The target was acyl carrier protein from Eubacteriales.

Target sequence: MVELERVQQLLAMASPKEIEEITPEKHLISDLEMDSFGLMEVVMAFEDEFGVEIPDRDLRLLDTVEDVLIYLEDKTGTQHMPARVF

Starting minibinder sequence: PSPEEDRELFAREEPKLLALRAEAAREAKEKGDPAAAALAEQLRRMLDWAPYLAEIFGMTPGQVAARVNRRGAEWLRRHRRERRARGLN

Backbone model:
Amino acid sequence: MVELERVQQLLAMASPKEIEEITPEKHLISDLEMDSFGLMEVVMAFEDEFGVEIPDRDLRLLDTVEDVLIYLEDKTGTQHMPARVF
Amino acid sequence: PSPEEDRELFAREEPKLLALRAEAAREAKEKGDPAAAALAEQLRRMLDWAPYLAEIFGMTPGQVAARVNRRGAEWLRRHRRERRARGLN
Repeated sequence: MVELERVQQLLAMASPKEIEEITPEKHLISDLEMDSFGLMEVVMAFEDEFGVEIPDRDLRLLDTVEDVLIYLEDKTGTQHMPARVF
Repeated sequence: PSPEEDRELFAREEPKLLALRAEAAREAKEKGDPAAAALAEQLRRMLDWAPYLAEIFGMTPGQVAARVNRRGAEWLRRHRRERRARGLN
């Protein structure tokens, strides 16, 4: 299960906004003020944290924080990580 | 920028990006620094993904390359300062 708190922590590394402002309805670019560099930092952090691959064409699916949650839930469900491989 | 101006911008910025990536990769190898390795990989992916990033952010490929160079260089400078403050090489 993808937890909101963990996604918030990762998003906060690339946003000037406080973690409390990183709510599901916020847009990554317009509300959280991410630039192209910050977005890629976060994408790579999501891949590492959740053990998924995020292809370039999926970047436009990641518009809001909720979109990120839905995307990661779908990717983790389809990639079958029932036990974390360390 | 016009298409011609952007081609010139990208031509100026791409070699800088490749040099920055190589610098990060060398630091990763020489110092065993996983954060520098992550930067090198990030720079590689951003160069490959430049058209998609440009479209998403309403930018041109040259503007993406310029942004990447500025942000990547700032990141590496900050990272080196932080390593030094912790007593690392």

Every structure and binding outcome here came from prediction, not measurement.

The L53A mutant was predicted to bind far less strongly than the starting design. Leu53, in binder helix 2, had rested against target Ser36, and with alanine the binder could not be placed reliably. The shorter side chain may have left a hollow, though there was no trustworthy structure to confirm it.

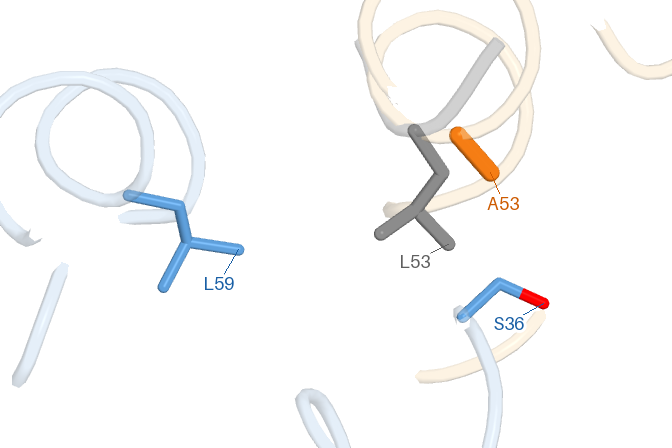
L53A beside target Ser36 and Leu59, with the old side chain gray, the new one orange and target residues blue. In every panel, a dashed line is a polar contact in that particular model; the discussion ignores those that don't recur across predictions.

With Q42V and R71Y together, predicted binding went down sharply. Binder Gln42, in helix 2, had hydrogen-bonded to the backbone of target Phe37 while nestling among Phe37, Met40, Glu41 and Met44. Binder Arg71, in helix 3, had formed a salt bridge with target Asp35 and leaned on Phe37. Neither replacement offered the same polar chemistry, but the modelled complex was too uncertain to read, and their effects could not be separated.

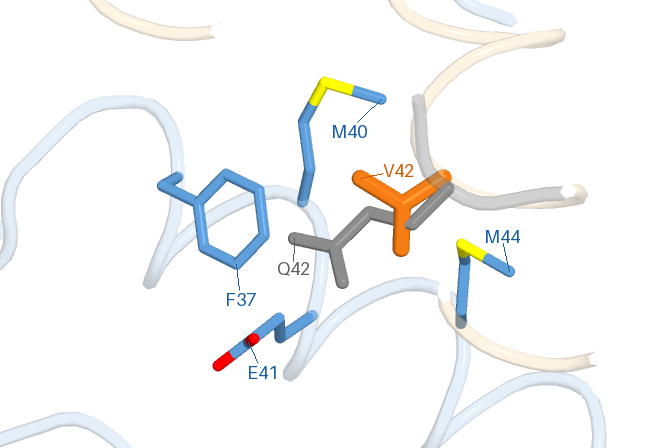
Q42V with target Phe37, Met40, Glu41 and Met44.

The Q42F mutant showed much poorer predicted binding, with no dependable placement on the target. Phenylalanine might have seemed a good neighbour for an aromatic ring and two methionines, but it could not supply the glutamine's hydrogen bond and may have been too bulky.

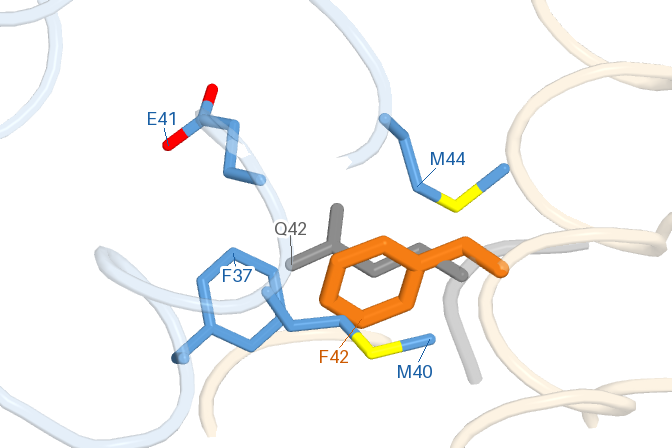
Q42F with target Phe37, Met40, Glu41 and Met44.

For R67Q, the prediction was that binding was up. Arg67, in binder helix 3, had made a salt bridge with target Asp35. Glutamine stayed against Asp35 and hydrogen-bonded to both the backbone and side chain of target Ser36. Those bonds were apparently worth more than the charge pair, perhaps because binder Arg71 already partnered Asp35. This mutant became the parent.

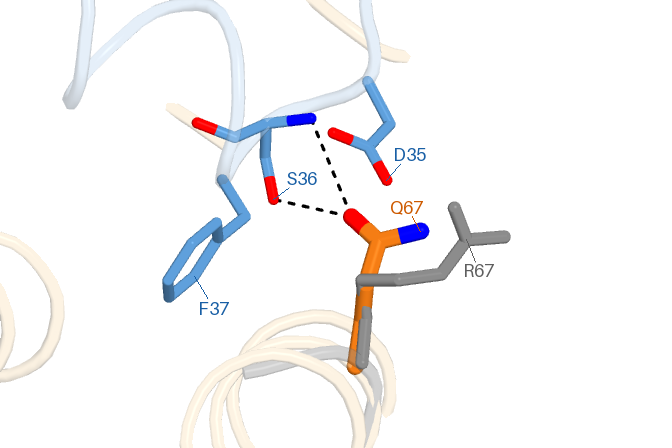
R67Q with target Asp35, Ser36 and Phe37.

After Q42G, the binder was expected to bind more loosely than its new parent. Glycine gave up the hydrogen bond to target Phe37 and most of the surrounding packing, only grazing Met40 and Met44. Binder Met46 also came off Phe37. New contacts from binder Trp49 to target Val43 and from binder Phe57 to target Met34 evidently did not compensate.

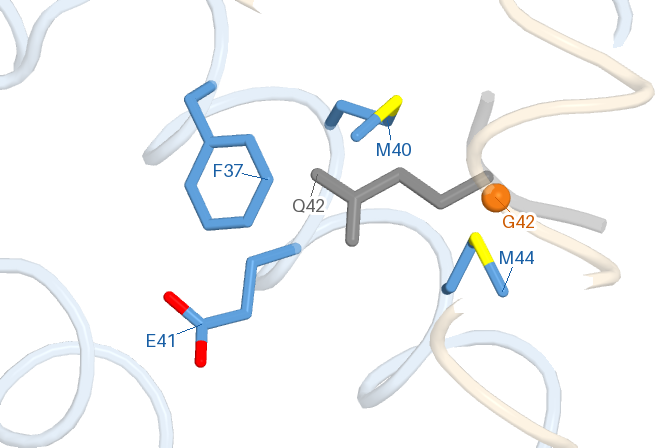
Q42G with target Phe37, Met40, Glu41 and Met44.

Bearing L53M, the binder held the target with about the same predicted strength. In this parent, binder Leu53 only brushed target Leu59, whereas methionine lay against target Ser36, Leu39, Met40 and Leu59. A flexible hydrophobic chain seemed acceptable here, but the broader contact brought no clear benefit, and leucine was kept.

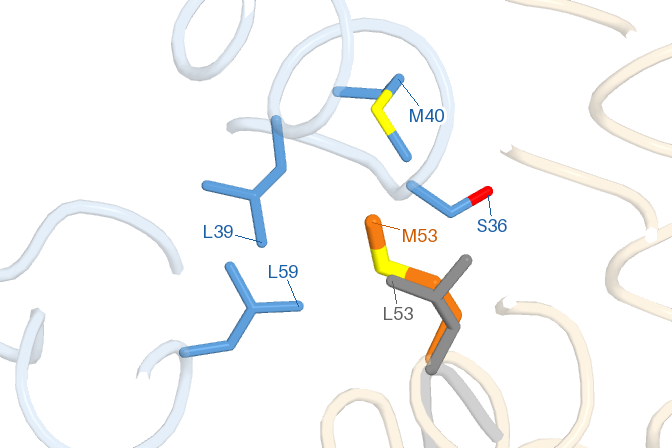
L53M with target Ser36, Leu39, Met40 and Leu59.

The Q42R mutant was predicted to bind less strongly. Arginine still reached target Phe37, Met40, Glu41 and Met44, but the hydrogen bond to the Phe37 backbone was gone. With the neighbours unchanged, this suggested that the glutamine's precisely placed amide mattered beyond simply filling space.

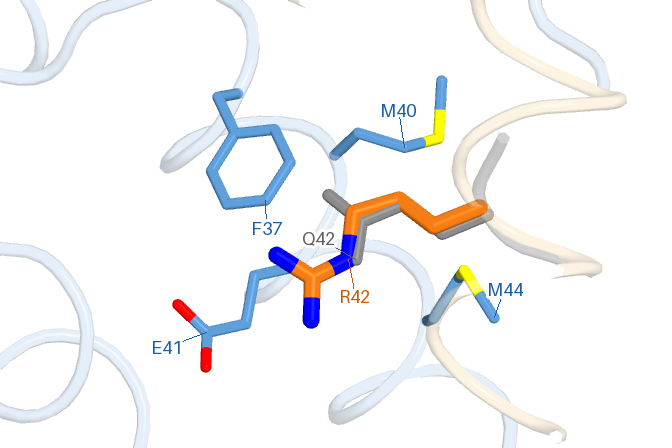
Q42R with target Phe37, Met40, Glu41 and Met44.

With L39P, computed binding fell steeply. Binder Leu39, in helix 2, had sat against target Phe37, while proline made no lasting contact. Farther along the helix, binder Arg45 lost a hydrogen bond to the backbone of target Ile54. Lacking a backbone amide hydrogen, proline may have disturbed the helix as well as removing a hydrophobic contact.

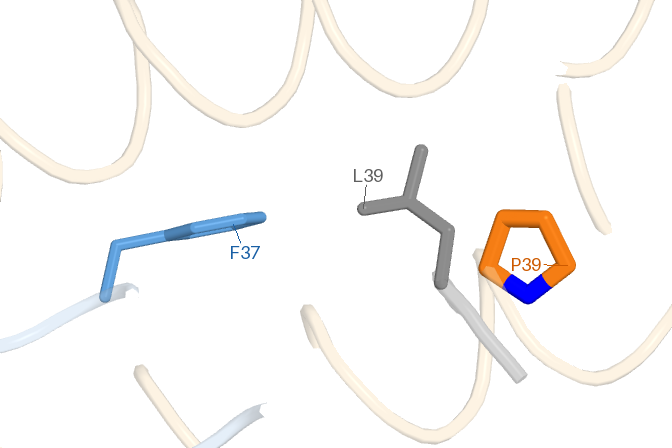
L39P with target Phe37.

The double mutant carrying Q42F and W49H showed far poorer modelled binding. Phenylalanine kept the glutamine's target neighbours without its hydrogen bond, while histidine, in helix 2, touched and hydrogen-bonded to target Asp56 as the tryptophan had. Binder Leu39 and Met46 came away from target Phe37, and binder Glu41 from target Met44. Given its earlier result, Q42F could have sufficed for the loss, leaving the effect of W49H unknown.

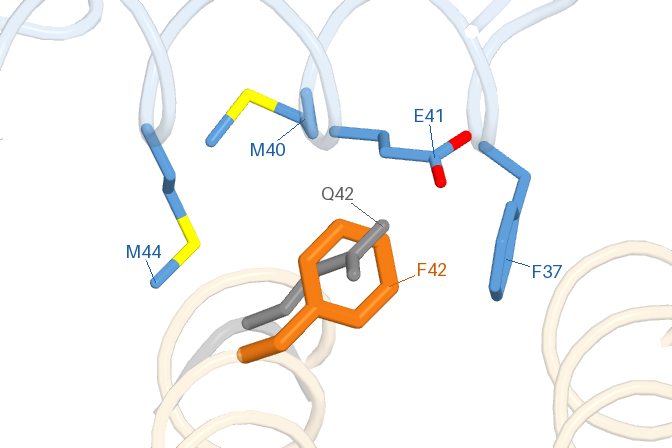
The Q42F site with target Phe37, Met40, Glu41 and Met44.

The prediction for M46G was that binding was down. Binder Met46 had stretched from helix 2 across target Ser36, Phe37 and Met40, and glycine scarcely reached Met40. Binder Arg45 also left Met40, although binder Leu53 picked it up. Lost packing, glycine's tendency to loosen helices, or both could have been responsible.

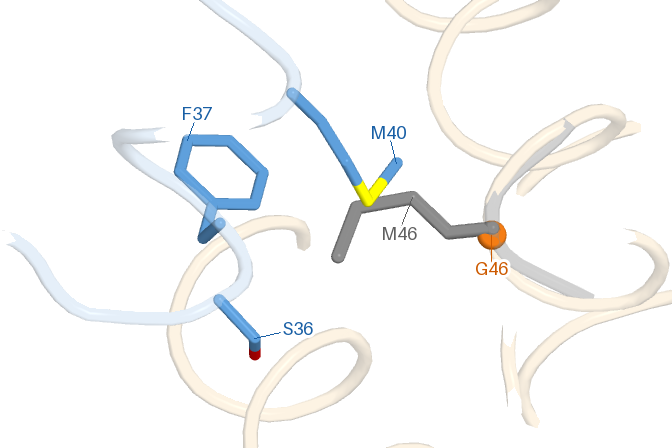
M46G with target Ser36, Phe37 and Met40.

After M46S and Y52L, the binder was expected to bind more tightly. Serine, like glycine, kept only a glancing contact with target Met40. Binder Tyr52, also in helix 2, had no persistent partner in the parent, whereas leucine settled against target Asp56, Leu59 and Arg60, and binder Leu53 gained target Met40. The new leucine plausibly suited Leu59 and the carbon portions of its charged neighbours, but neither substitution was tested alone, so the gain belonged to the pair. Both joined R67Q in the parent.

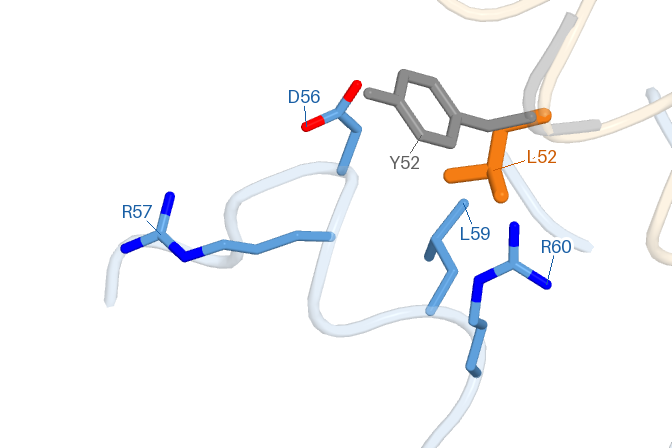
Y52L with target Asp56, Arg57, Leu59 and Arg60.

Carrying L53Y and G72L, the binder was predicted to bind far less strongly. Binder Leu53 had touched target Ser36 and Met40; tyrosine instead met target Leu39, Met40 and Leu59. Position 72, in binder helix 3, only skimmed target Phe37 before and after. Binder Leu43 and Val68 gained target Met40, but binder Gln42 lost both its hydrogen bond and its packing with Phe37. The added bulk may have shifted the binder off that anchor.

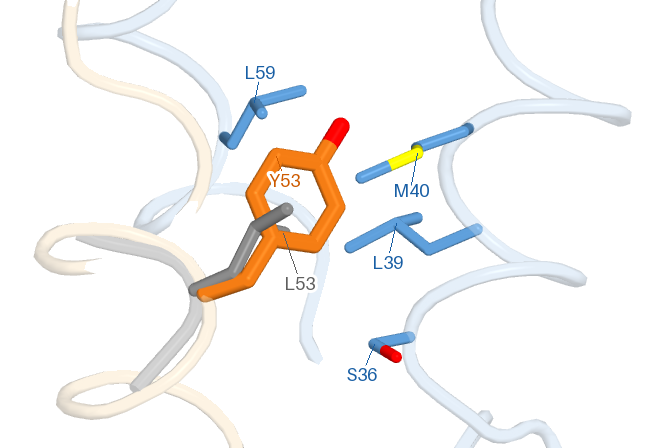
L53Y with target Ser36, Leu39, Met40 and Leu59.

The mutant combining L43Y and F57M was computed to bind much more weakly. Binder position 43, in helix 2, remained at the fringe of target Phe37. Binder Phe57, later in that helix, had covered target Ile29, Met34, Asp35, Ser36 and Leu39, and methionine let go of Met34 and Leu39. Binder Leu53 also lost target Met40. A broad ring probably fitted this junction of loop and helix better than a thin chain, although the tyrosine could also have done harm.

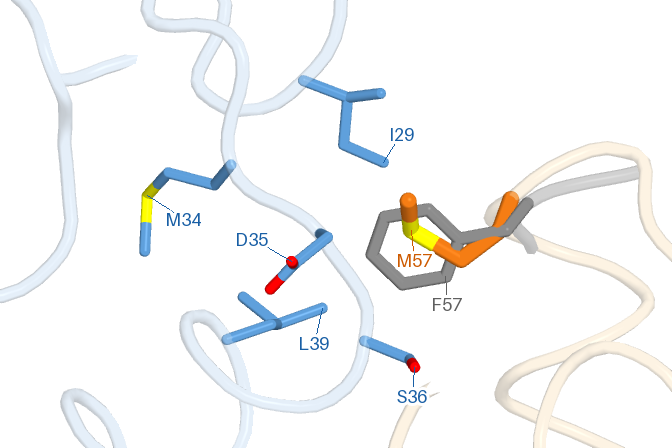
F57M with target Ile29, Met34, Asp35, Ser36 and Leu39.

When L39P was made in the current parent, predicted binding dropped heavily. The contact with target Phe37 disappeared again, this time with no other contact lost. The earlier loss of the binder's Arg45 hydrogen bond therefore seemed unnecessary to explain proline's cost.

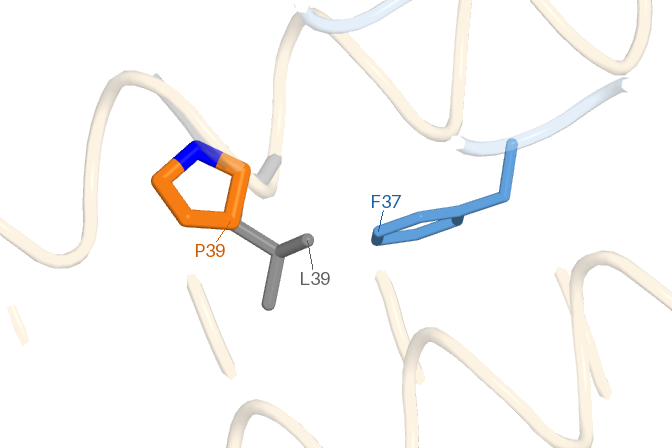
L39P beside target Phe37.

The Q42W mutant showed much poorer computed binding. Tryptophan lay against target Phe37, Glu41 and Met44 but lost Met40 and the backbone hydrogen bond. Its ring carried a hydrogen-bond donor, but presumably could not put it where the slimmer glutamine had.

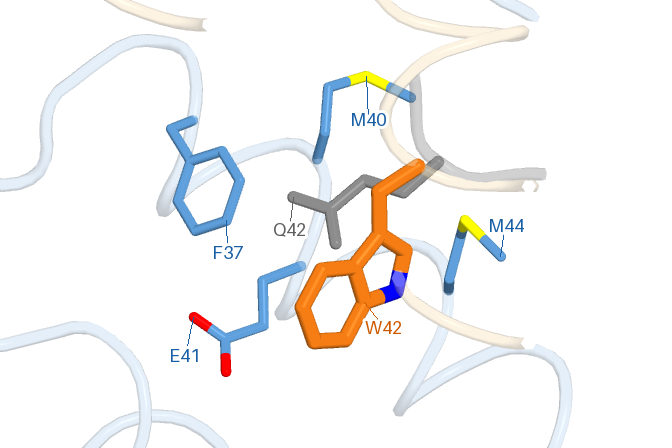
Q42W with target Phe37, Met40, Glu41 and Met44.

For L43Y with V64E, the prediction put binding far below the parent's. Tyrosine lost the leucine's faint contact with target Phe37, and binder Leu53 left target Met40. In binder helix 3, glutamate hydrogen-bonded to target Ser36, which valine had hardly reached. These small changes did not explain so large a loss. A negative charge near target Asp35 might have been costly, or the tyrosine, shared with an earlier weak mutant, might have disturbed the binder's own packing.

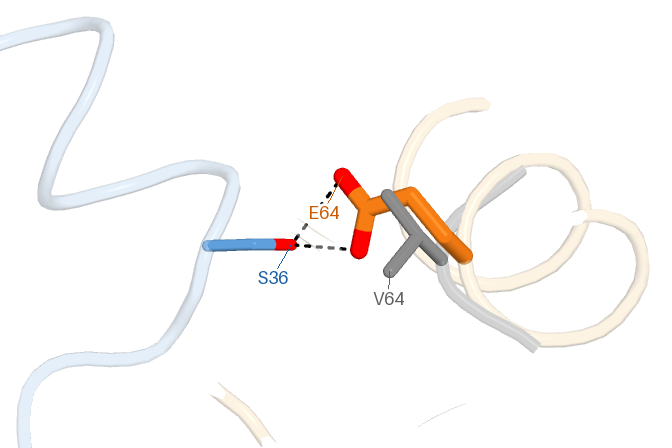
V64E with target Ser36.

After W49A, the binder was expected to bind more tightly. Binder Trp49 had spread over target Met40, Pro55, Asp56 and Leu59, and alanine touched only Asp56. Some neighbouring packing was lost too, but binder Arg45 gained a salt bridge with target Asp56, and binder Ile56 reached target Arg60. Removing the large ring may have made room for that charge pair. W49A was carried into the parent.

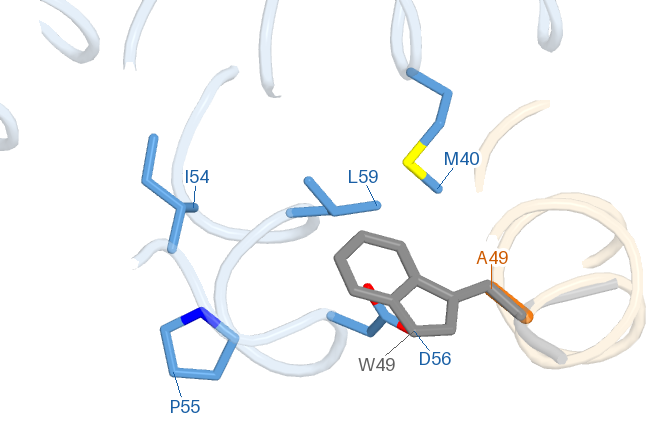
W49A with target Met40, Ile54, Pro55, Asp56 and Leu59.

Bearing L53Y and I56W, the binder had far lower predicted affinity. Where binder Leu53 had touched only target Ser36, tyrosine added target Leu39, Met40 and Leu59 and a hydrogen bond to the Met40 backbone. A turn along helix 2, tryptophan kept the isoleucine's contacts with target Leu59 and Arg60 and added Ile29, Leu39 and Leu62. The richer contacts did not account for the result. Crowding was plausible, though neither substitution was isolated.

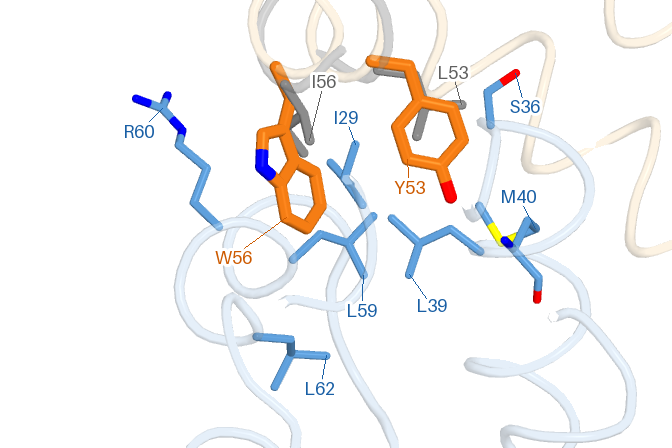
I56W and L53Y with target Ile29, Ser36, Leu39, Met40, Leu59, Arg60 and Leu62.

The best design overall carried M46S, W49A, Y52L and R67Q, and was predicted to bind far better than the start, with a confidently modelled interface.

Final sequence: PSPEEDRELFAREEPKLLALRAEAAREAKEKGDPAAAALAEQLRRSLDAAPLLAEIFGMTPGQVAAQVNRRGAEWLRRHRRERRARGLN

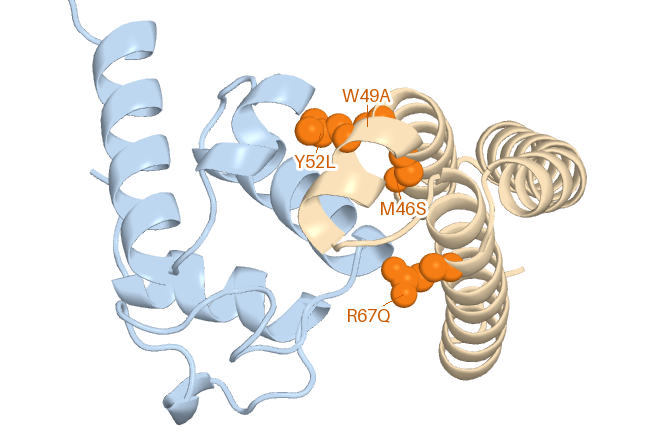
The whole final complex, with the target pale blue, the binder pale orange and side chains differing from the start as orange spheres.

Taken together, the predictions favored a binder that gripped the target around Asp35, Ser36 and Phe37 with well-placed polar groups. Binder Gln42 bonded to the Phe37 backbone and outperformed every replacement tried, binder Gln67 bonded to Ser36, and binder Arg71 paired with Asp35. Hydrophobic side chains surrounded them: binder Leu39 and Trp75 against target Phe37, and binder Phe57 across target Ile29 and Leu39.

Toward target Asp56, Leu59 and Arg60, the predictions favored modest side chains and complementary charges. On the binder, that meant alanine at 49, leucine at 52 together with serine at 46, leucine or methionine at 53, and isoleucine at 56. Binder Arg45 paired with target Glu47 and Asp56, and binder Glu55 with target Arg60, although neither was varied.

The predictions disfavored replacing binder Gln42, or putting proline at 39 or glycine at 46. They also went against the combinations containing tyrosine at 43 or 53. Extra bulk and extra contacts were poor guides to predicted binding, which seemed to depend more on side chains that left the hydrogen bonds and salt bridges room to form.